Side-chain replacements in a minibinder against ribosomal protein L11 methyltransferase

The target is ribosomal protein L11 methyltransferase from Myxococcota, possibly a single domain of the enzyme. Its site combines a hydrophobic patch on helices, a set of adjoining loops, and two arginines on strands. The binder is a 69-residue minibinder with an N-terminal loop and two helices. All structures and binding effects described here are computed, not measured.

Target sequence: MAGAVAQALRAGRSPRNHDFDRFLPDDLRRVSAQFWTPIEVAVRAAQWLDELDVRTVVDVGSGAGKFCVAAALAGRSHFTGIEQRSRLVMAARGLARVYEIEDRVRFVEAALGRAEVPRADAYYFFNPFGENLFGREDHLDDDVELGVDRYQRDTAAAEELLNEAPLGTYLLTYNGFGGRVPDSYDEVRVDRELPNVLRMWRKARLVAAGPGLRADEL

Starting binder sequence: LKAFLTVEQLDKRAARLQKKIDKAKRDLSNPDKAKLAEAQLRWLTWQYNVVMELRPYAEEAEKEARENQ

Predicted starting complex, target first:
Amino acid sequence: MAGAVAQALRAGRSPRNHDFDRFLPDDLRRVSAQFWTPIEVAVRAAQWLDELDVRTVVDVGSGAGKFCVAAALAGRSHFTGIEQRSRLVMAARGLARVYEIEDRVRFVEAALGRAEVPRADAYYFFNPFGENLFGREDHLDDDVELGVDRYQRDTAAAEELLNEAPLGTYLLTYNGFGGRVPDSYDEVRVDRELPNVLRMWRKARLVAAGPGLRADEL
Amino acid sequence: LKAFLTVEQLDKRAARLQKKIDKAKRDLSNPDKAKLAEAQLRWLTWQYNVVMELRPYAEEAEKEARENQ
């Protein structure tokens, strides 16, 4: 049953999300559409990564591992998922085992903004950070402000990662990451035939600290 | 030209976002909520702009579907 889903992905097809998600733990399966990358998006991302010969990808906030596993099955890249929640990391490793893709997918329990984020040819963000701004209602202003402070730290850490990346690094986003893509990156792909916009950039310049510079027009 | 969401689905999404934007705008004048409201508005405006980016593609796909019948 997992083999048929894997075979469809290897053939470049987009199986139904329900069929892929069958191998998640029940409670995670029920919230998958809310929190994690749709399979059709992962398939499209894998196509772009293969076209550009991207070998290594870091998924920042990899959750239950859906993007990493689906994109690895649909393409040739190697994926490292960064996820701070131990339970999600365990579920993601279980998913990679069920789909027999552990040779190209691994998961690291870590938080964005720590020195442990591995260097890769590309970074992927499916940014749920914005929903921290509309959290649960205990009606405590402190809880709301903690959500805003956490949101701001996460977006700043993502921007810093992108600023420090070497020339030629790729960035993929689905639904943004809450921060600003640095001016050193140029958009190279966009897909507007998905439920949200999938975008891809490449770092083409080093941007000096200080005022932004206009690129010379050609 | 294909689109994943219909114009109707996108308009419903825009309406939900507009309600949240209006609330965040009202909250800007309350000093206890202003920091959160500013962050909310930036995020909500970005989401609204995505809906507006997708809408013309959905319109065009629906026109093509009618013309091919």

In the starting design, which is the first running best, the second helix supplies most of the interface. Its Leu36, Gln40, Trp43 and Leu44 cover the patch around target Leu133 and Phe134, while its Glu53, Leu54 and Tyr57 gather around target Arg192. The binder's N-terminal loop lies along target Glu193, Leu194 and Pro195.

1. Against the target, the L36V/E53L form is predicted to perform far worse than the running best. Binder Leu36 originally rests against target Leu133 and Val148, and binder Glu53 forms salt bridges with target Arg192 and Arg199. The variant cannot be placed reliably on the target. Either the shorter hydrophobic side chain or the missing negative charge could be responsible, and neither replacement is kept.

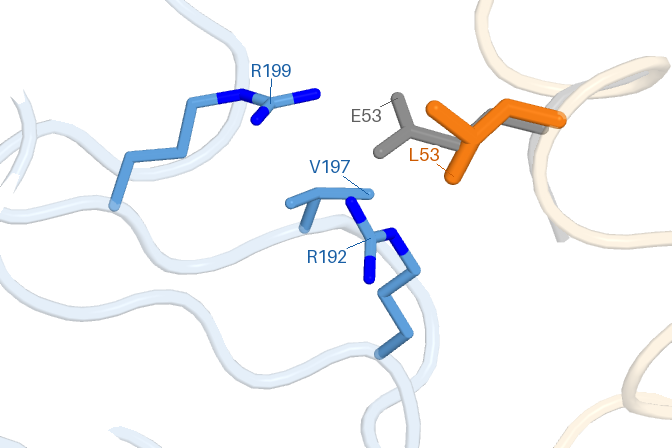
The E53L replacement, overlaid on the earlier design's pose, with the old side chain in gray, the new one in orange, and target Arg192, Val197 and Arg199 in blue. Only one of the repeated predictions is pictured each time, with dashes for its possible hydrogen bonds; only those that persist from model to model count as bonds in the text.

2. For L36K/W43Y, the computed verdict is a large loss. The replacements put a charge where leucine meets target Leu133 and Val148, and a smaller ring where tryptophan covers target Leu133 and Phe134. No dependable bound arrangement emerges. Both changes fall on the same hydrophobic patch, and this variant alone cannot separate their effects.

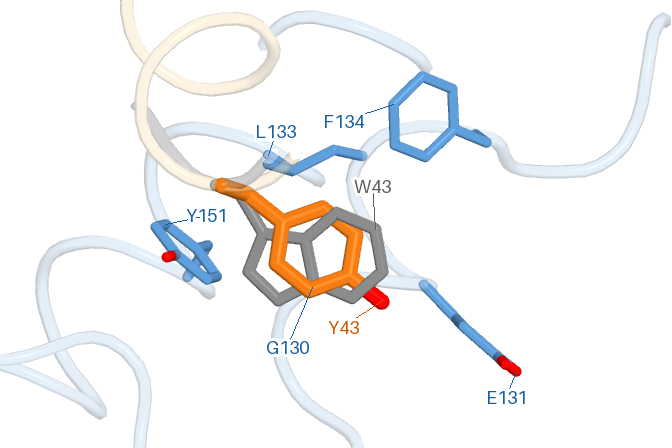
W43Y, overlaid on the earlier design's pose, beside target Leu133, Phe134 and Tyr151.

3. With L36K alone in place, predicted binding is far weaker than for the running best. The binder again finds no well-defined position, so the lysine is enough to cause a loss like the preceding one. A plausible reason is that its charged tip gains nothing beside target Leu133 and Val148 to offset the loss of leucine's packing. The starting design stands.

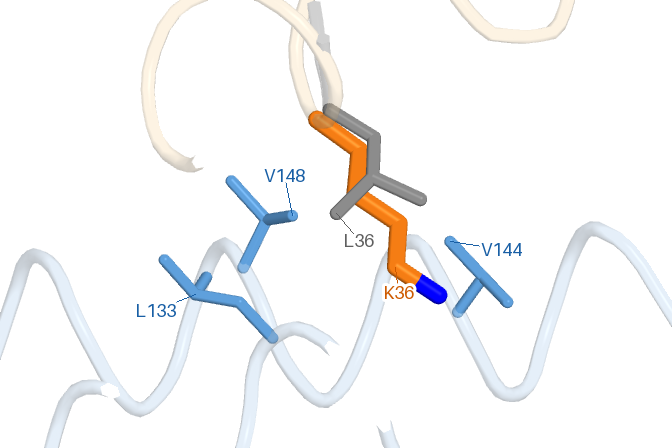
L36K, overlaid on the earlier design's pose, among target Leu133, Val144 and Val148.

4. The F4K form is predicted to perform better against the target than the running best. In the binder's N-terminal loop, Phe4 lies against target Glu40, Leu194 and Pro195. Lysine preserves the packing on the latter two and forms a salt bridge with Glu40. It probably suits this mixed surface because it offers a hydrocarbon stem to the nonpolar residues and a positive tip to the acid. F4K is carried forward.

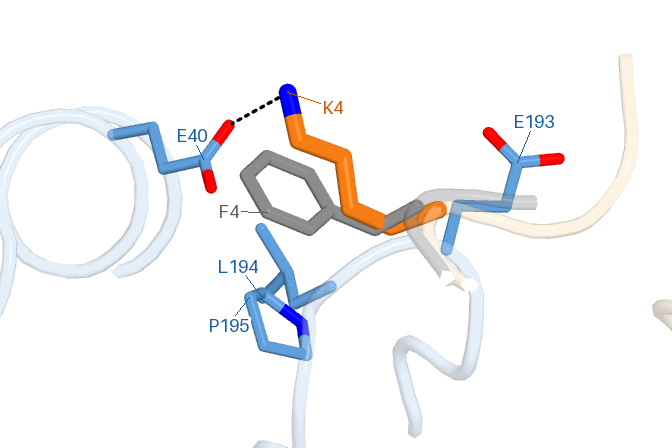
F4K with target Glu40, Glu193, Leu194 and Pro195.

5. The modelled verdict on W43Y/W46E is a gain. On the binder's second helix, Tyr43 retains tryptophan's packing against target Asn127, Leu133 and Phe134, although the hydrogen bond to Asn127 is absent from this model. Binder Trp46 only grazes target Gly176, and the glutamate replacing it makes no persistent contact. These contacts do not explain the improvement, and neither replacement can be credited alone. Both enter the running best.

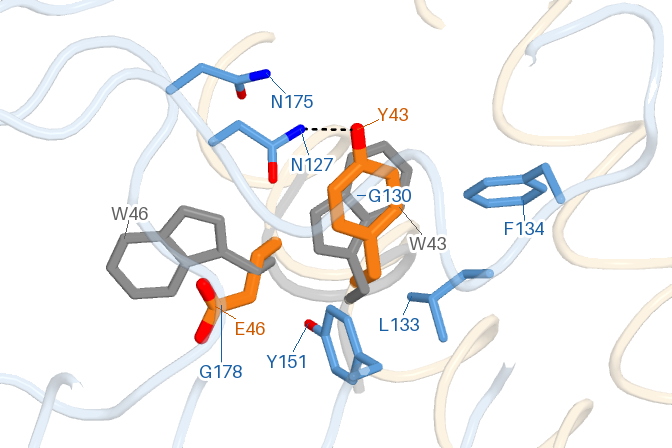
W43Y/W46E with nearby target residues, including Asn127, Leu133, Phe134 and Gly178.

6. With V50L in place, binding is expected to be stronger than for the running best. Binder Val50, on the second helix, scarcely reaches target Asn196 and Val197, whereas the longer leucine settles against target Asn175 and Val197. Elsewhere, binder Arg13 gains a hydrogen bond to target Asn196, and binder Glu46 now meets target Gly176 and hydrogen-bonds to the backbone of Phe177. Filling the gap may seat the binder more closely against these loops. V50L is retained.

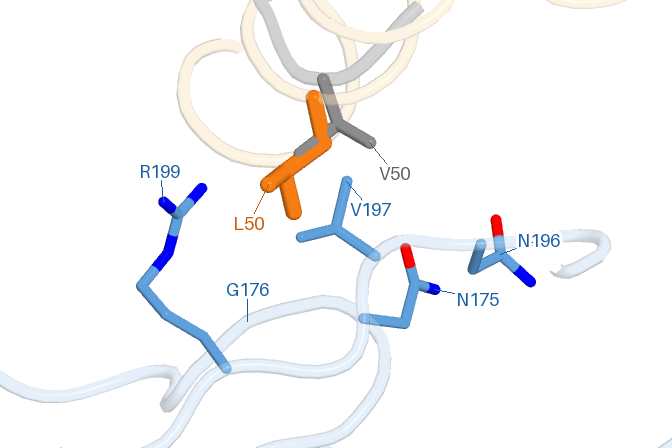
V50L among target Asn175, Gly176, Asn196, Val197 and Arg199.

7. Against the target, the L1M form is computed to perform on a par with the running best. The binder's first residue merely brushes target Glu193 as leucine and has no lasting contact as methionine. The backbone hydrogen bond from binder Lys2 to target Glu193 also disappears, at no evident cost, suggesting that the tip of the chain contributes little. The variant is set aside.

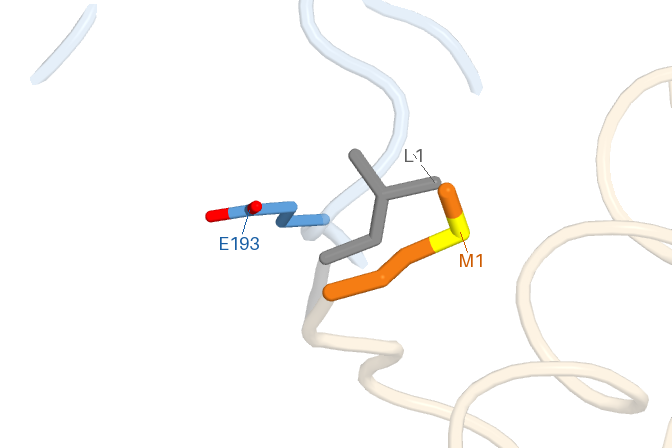
L1M and target Glu193.

8. For L1M/E64Y, the predicted verdict is neutral. Met1 is again detached, and binder Lys2 again loses its backbone bond to target Glu193. Position 64, late in the binder's second helix, has no stable contact as either glutamate or tyrosine, so the new ring apparently has nothing to engage. The running best is unchanged.

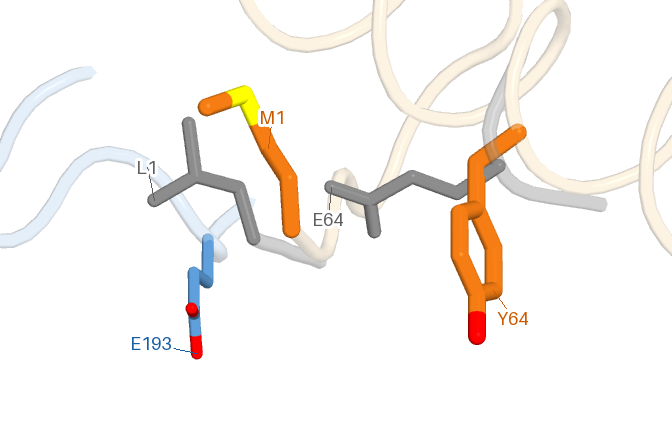
L1M/E64Y, shown with target Glu193.

9. With L1M/P56A in place, modelled binding is stronger than for the running best. Binder residue 1 only skims target Glu193, and residue 56 has no steady contact before or after. Its neighbour Tyr57, however, shifts its hydrogen bond from target Arg192 to Glu193 and packs there, while binder Lys2 gives up its packing on Glu193. Proline interrupts helical hydrogen bonding, so alanine may make the second helix more regular. Since L1M alone is neutral, P56A is the likelier cause, although it is not tested separately. Both are carried forward.

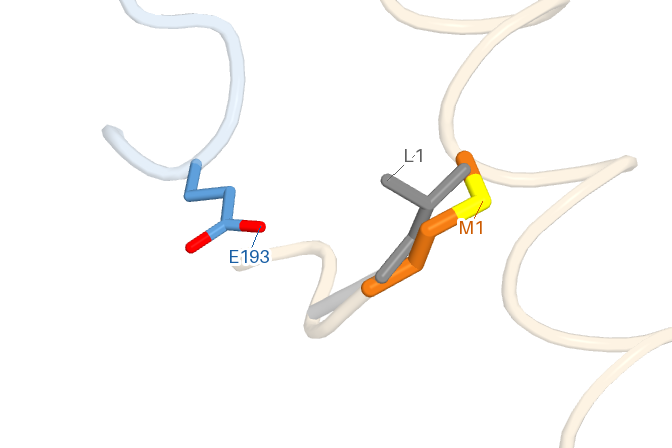
The L1M replacement beside target Glu193.

10. The L36R form is predicted to perform about as well as the running best. Binder Leu36 here contacts target Leu133, Val144 and Val148. Arginine keeps only the packing on Val148 but adds a hydrogen bond to the backbone of Leu133, which may compensate. Positive charge is therefore not excluded at this position. The contrast with lysine could reflect arginine's reach and hydrogen bonding, or the replacements acquired in between. Leu36 stays.

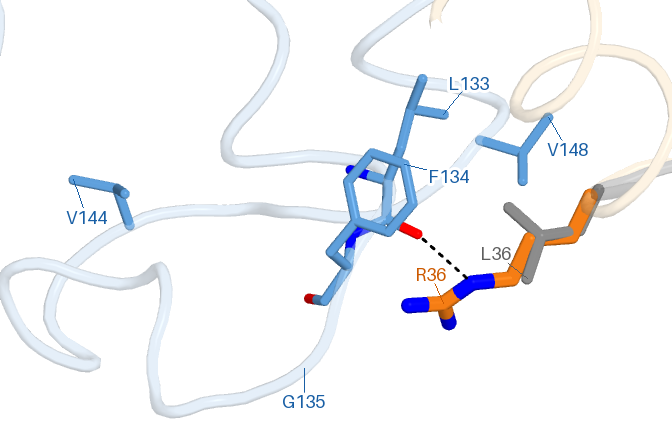
L36R with target Leu133, Phe134, Val144 and Val148.

11. The computed verdict on E53F is a loss. Phenylalanine lies against target Val190, Arg192 and Val197, and its backbone hydrogen-bonds to Arg192, but the salt bridges to target Arg192 and Arg199 are gone. Binder Glu46 also loses its bond to the backbone of target Phe177. The added nonpolar contact appears insufficient to replace charge pairing, and glutamate is kept.

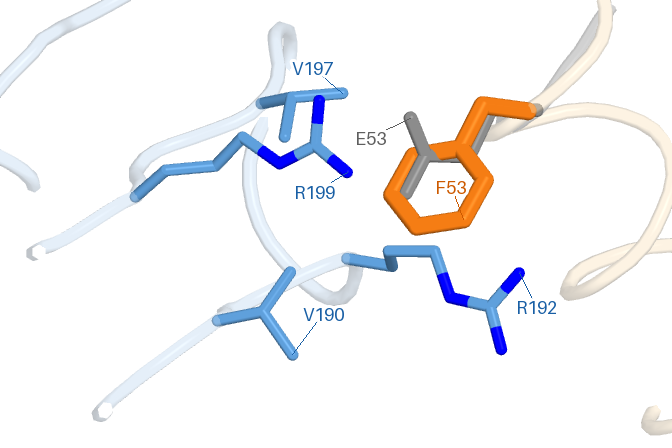
E53F among target Val190, Arg192, Val197 and Arg199.

12. With E53A in place, predicted binding is far weaker than for the running best. Alanine forms neither salt bridge and makes only glancing contact with target Arg192, and the bond between binder Glu46 and target Phe177 is again lost. The penalty exceeds that of phenylalanine, probably because a methyl group offers almost no packing in exchange for the charge.

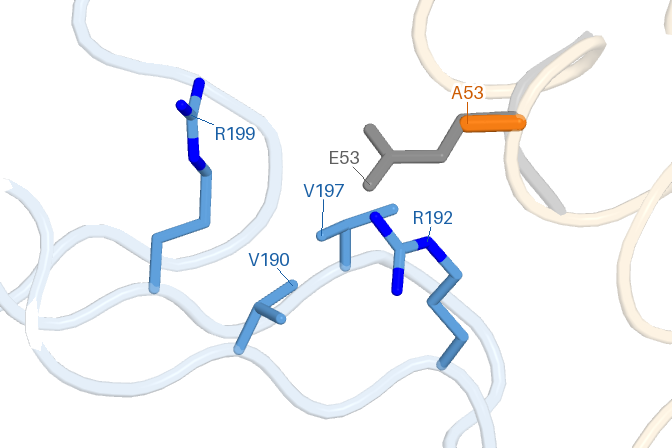
E53A with target Val190, Arg192, Val197 and Arg199.

13. Against the target, the E46D/N49K form is expected to perform on a par with the running best. Binder Glu46 touches target Gly176 and hydrogen-bonds to the backbones of Phe177 and Gly178, whereas the shorter aspartate holds none of these contacts. Binder position 49 has no consistent partner as asparagine or lysine. The bonds to this loop may thus be worth little, unless the lysine offsets their loss indirectly. Neither replacement is adopted.

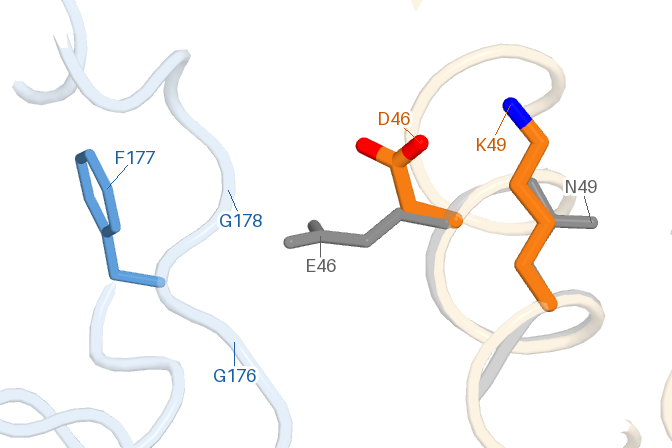
E46D/N49K, shown with target Gly176, Phe177 and Gly178.

14. For K2M/L50R, the modelled verdict is a large loss. Binder residue 2 moves its backbone hydrogen bond from target Glu193 to Glu40 and, as methionine, lies against Glu40 and Pro195. Binder Lys4 meanwhile loses its salt bridge to Glu40 and its packing on target Leu194 and Pro195. Binder Arg50 still contacts target Asn175 and Val197 and adds hydrogen bonding to Asn175. Displacement of Lys4 or partial burial of the arginine's charge could account for the result, but the two cannot be distinguished. The variant is discarded.

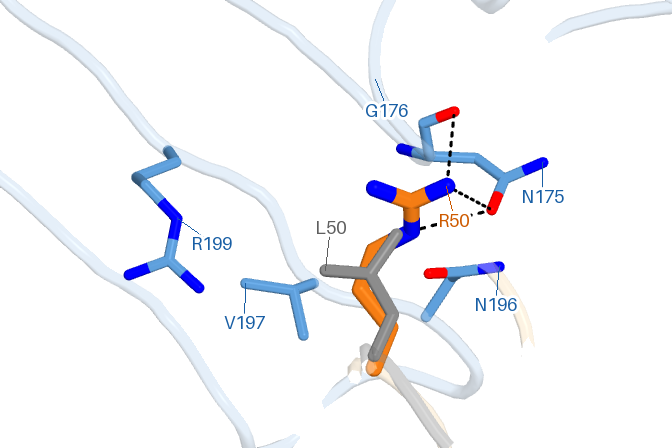
L50R among target Asn175, Gly176, Asn196, Val197 and Arg199.

15. With E53R in place, computed binding is far weaker than for the running best. The replacement puts a positive side chain where glutamate pairs with target Arg192 and Arg199, and no trustworthy complex is obtained. Repulsion among the arginines, added to the missing salt bridges, is the likely explanation. It agrees with the losses seen when phenylalanine or alanine removes the negative charge.

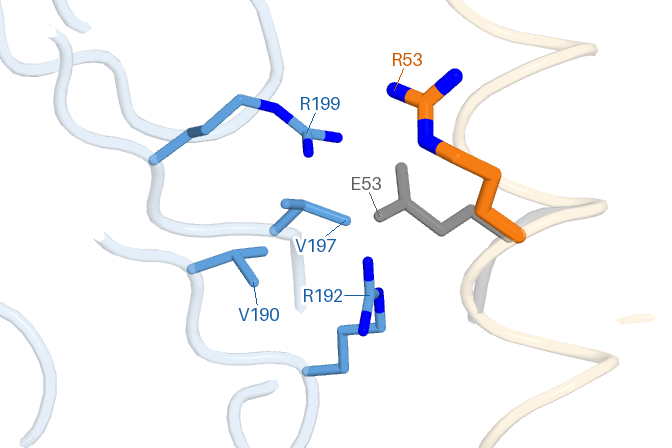
E53R, overlaid on the earlier design's pose, beside target Val190, Arg192, Val197 and Arg199.

16. The L54A form is predicted to perform far worse than the running best. Binder Leu54, on the second helix, nestles against target Arg192, Asn196 and Val197, and with alanine there the binder's placement becomes uncertain. Shortening the side chain presumably leaves a cavity next to the salt bridges of binder Glu53. Leucine is retained.

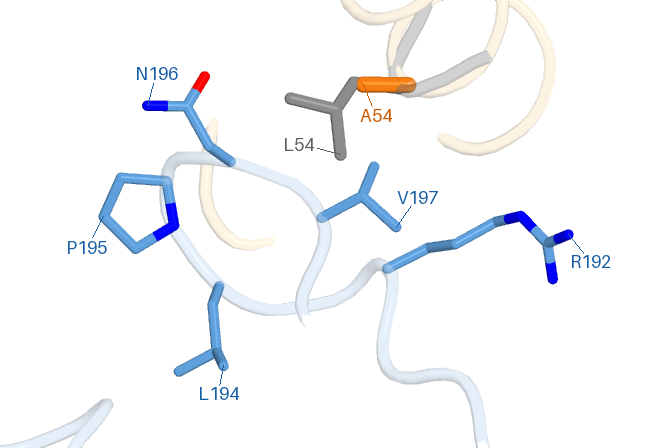
L54A, overlaid on the earlier design's pose, with target Arg192, Leu194, Pro195, Asn196 and Val197.

The best design overall is variant 9, which carries L1M/F4K/W43Y/W46E/V50L/P56A. It is predicted to bind far better than the starting design, and its interface is modelled with confidence.

Final binder sequence: MKAKLTVEQLDKRAARLQKKIDKAKRDLSNPDKAKLAEAQLRYLTEQYNLVMELRAYAEEAEKEARENQ

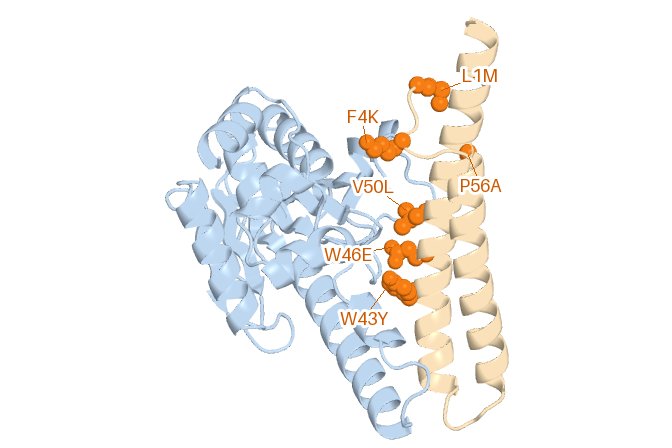
The whole final complex, with the target in pale blue, the binder in pale orange, and side chains that differ from the start as orange spheres.

Taken together, the predictions favor a binder whose second helix pairs charge with close hydrophobic packing. The clearest preferences are glutamate at position 53, facing target Arg192 and Arg199, and leucine-sized nonpolar side chains at positions 50 and 54, around target Val197. The patch at target Leu133 and Phe134 is served by binder Leu36, Gln40, Leu44 and an aromatic residue at 43, where tyrosine also hydrogen-bonds to target Asn127 in the final model. In the binder's loop, lysine at position 4 is preferred to phenylalanine beside target Glu40. Binder Arg13, Lys35, Gln47 and Tyr57 add polar contacts, although, like Gln40 and Leu44, they are never varied.

The predictions disfavor neutralizing or reversing the charge at binder position 53, truncating Leu54, and combining Met2 with Arg50. Lysine at 36 is costly in the starting design, though arginine is tolerated in the later one, and proline at 56 is probably best avoided. Binder positions 1, 46, 49 and 64 appear comparatively permissive for the replacements tried.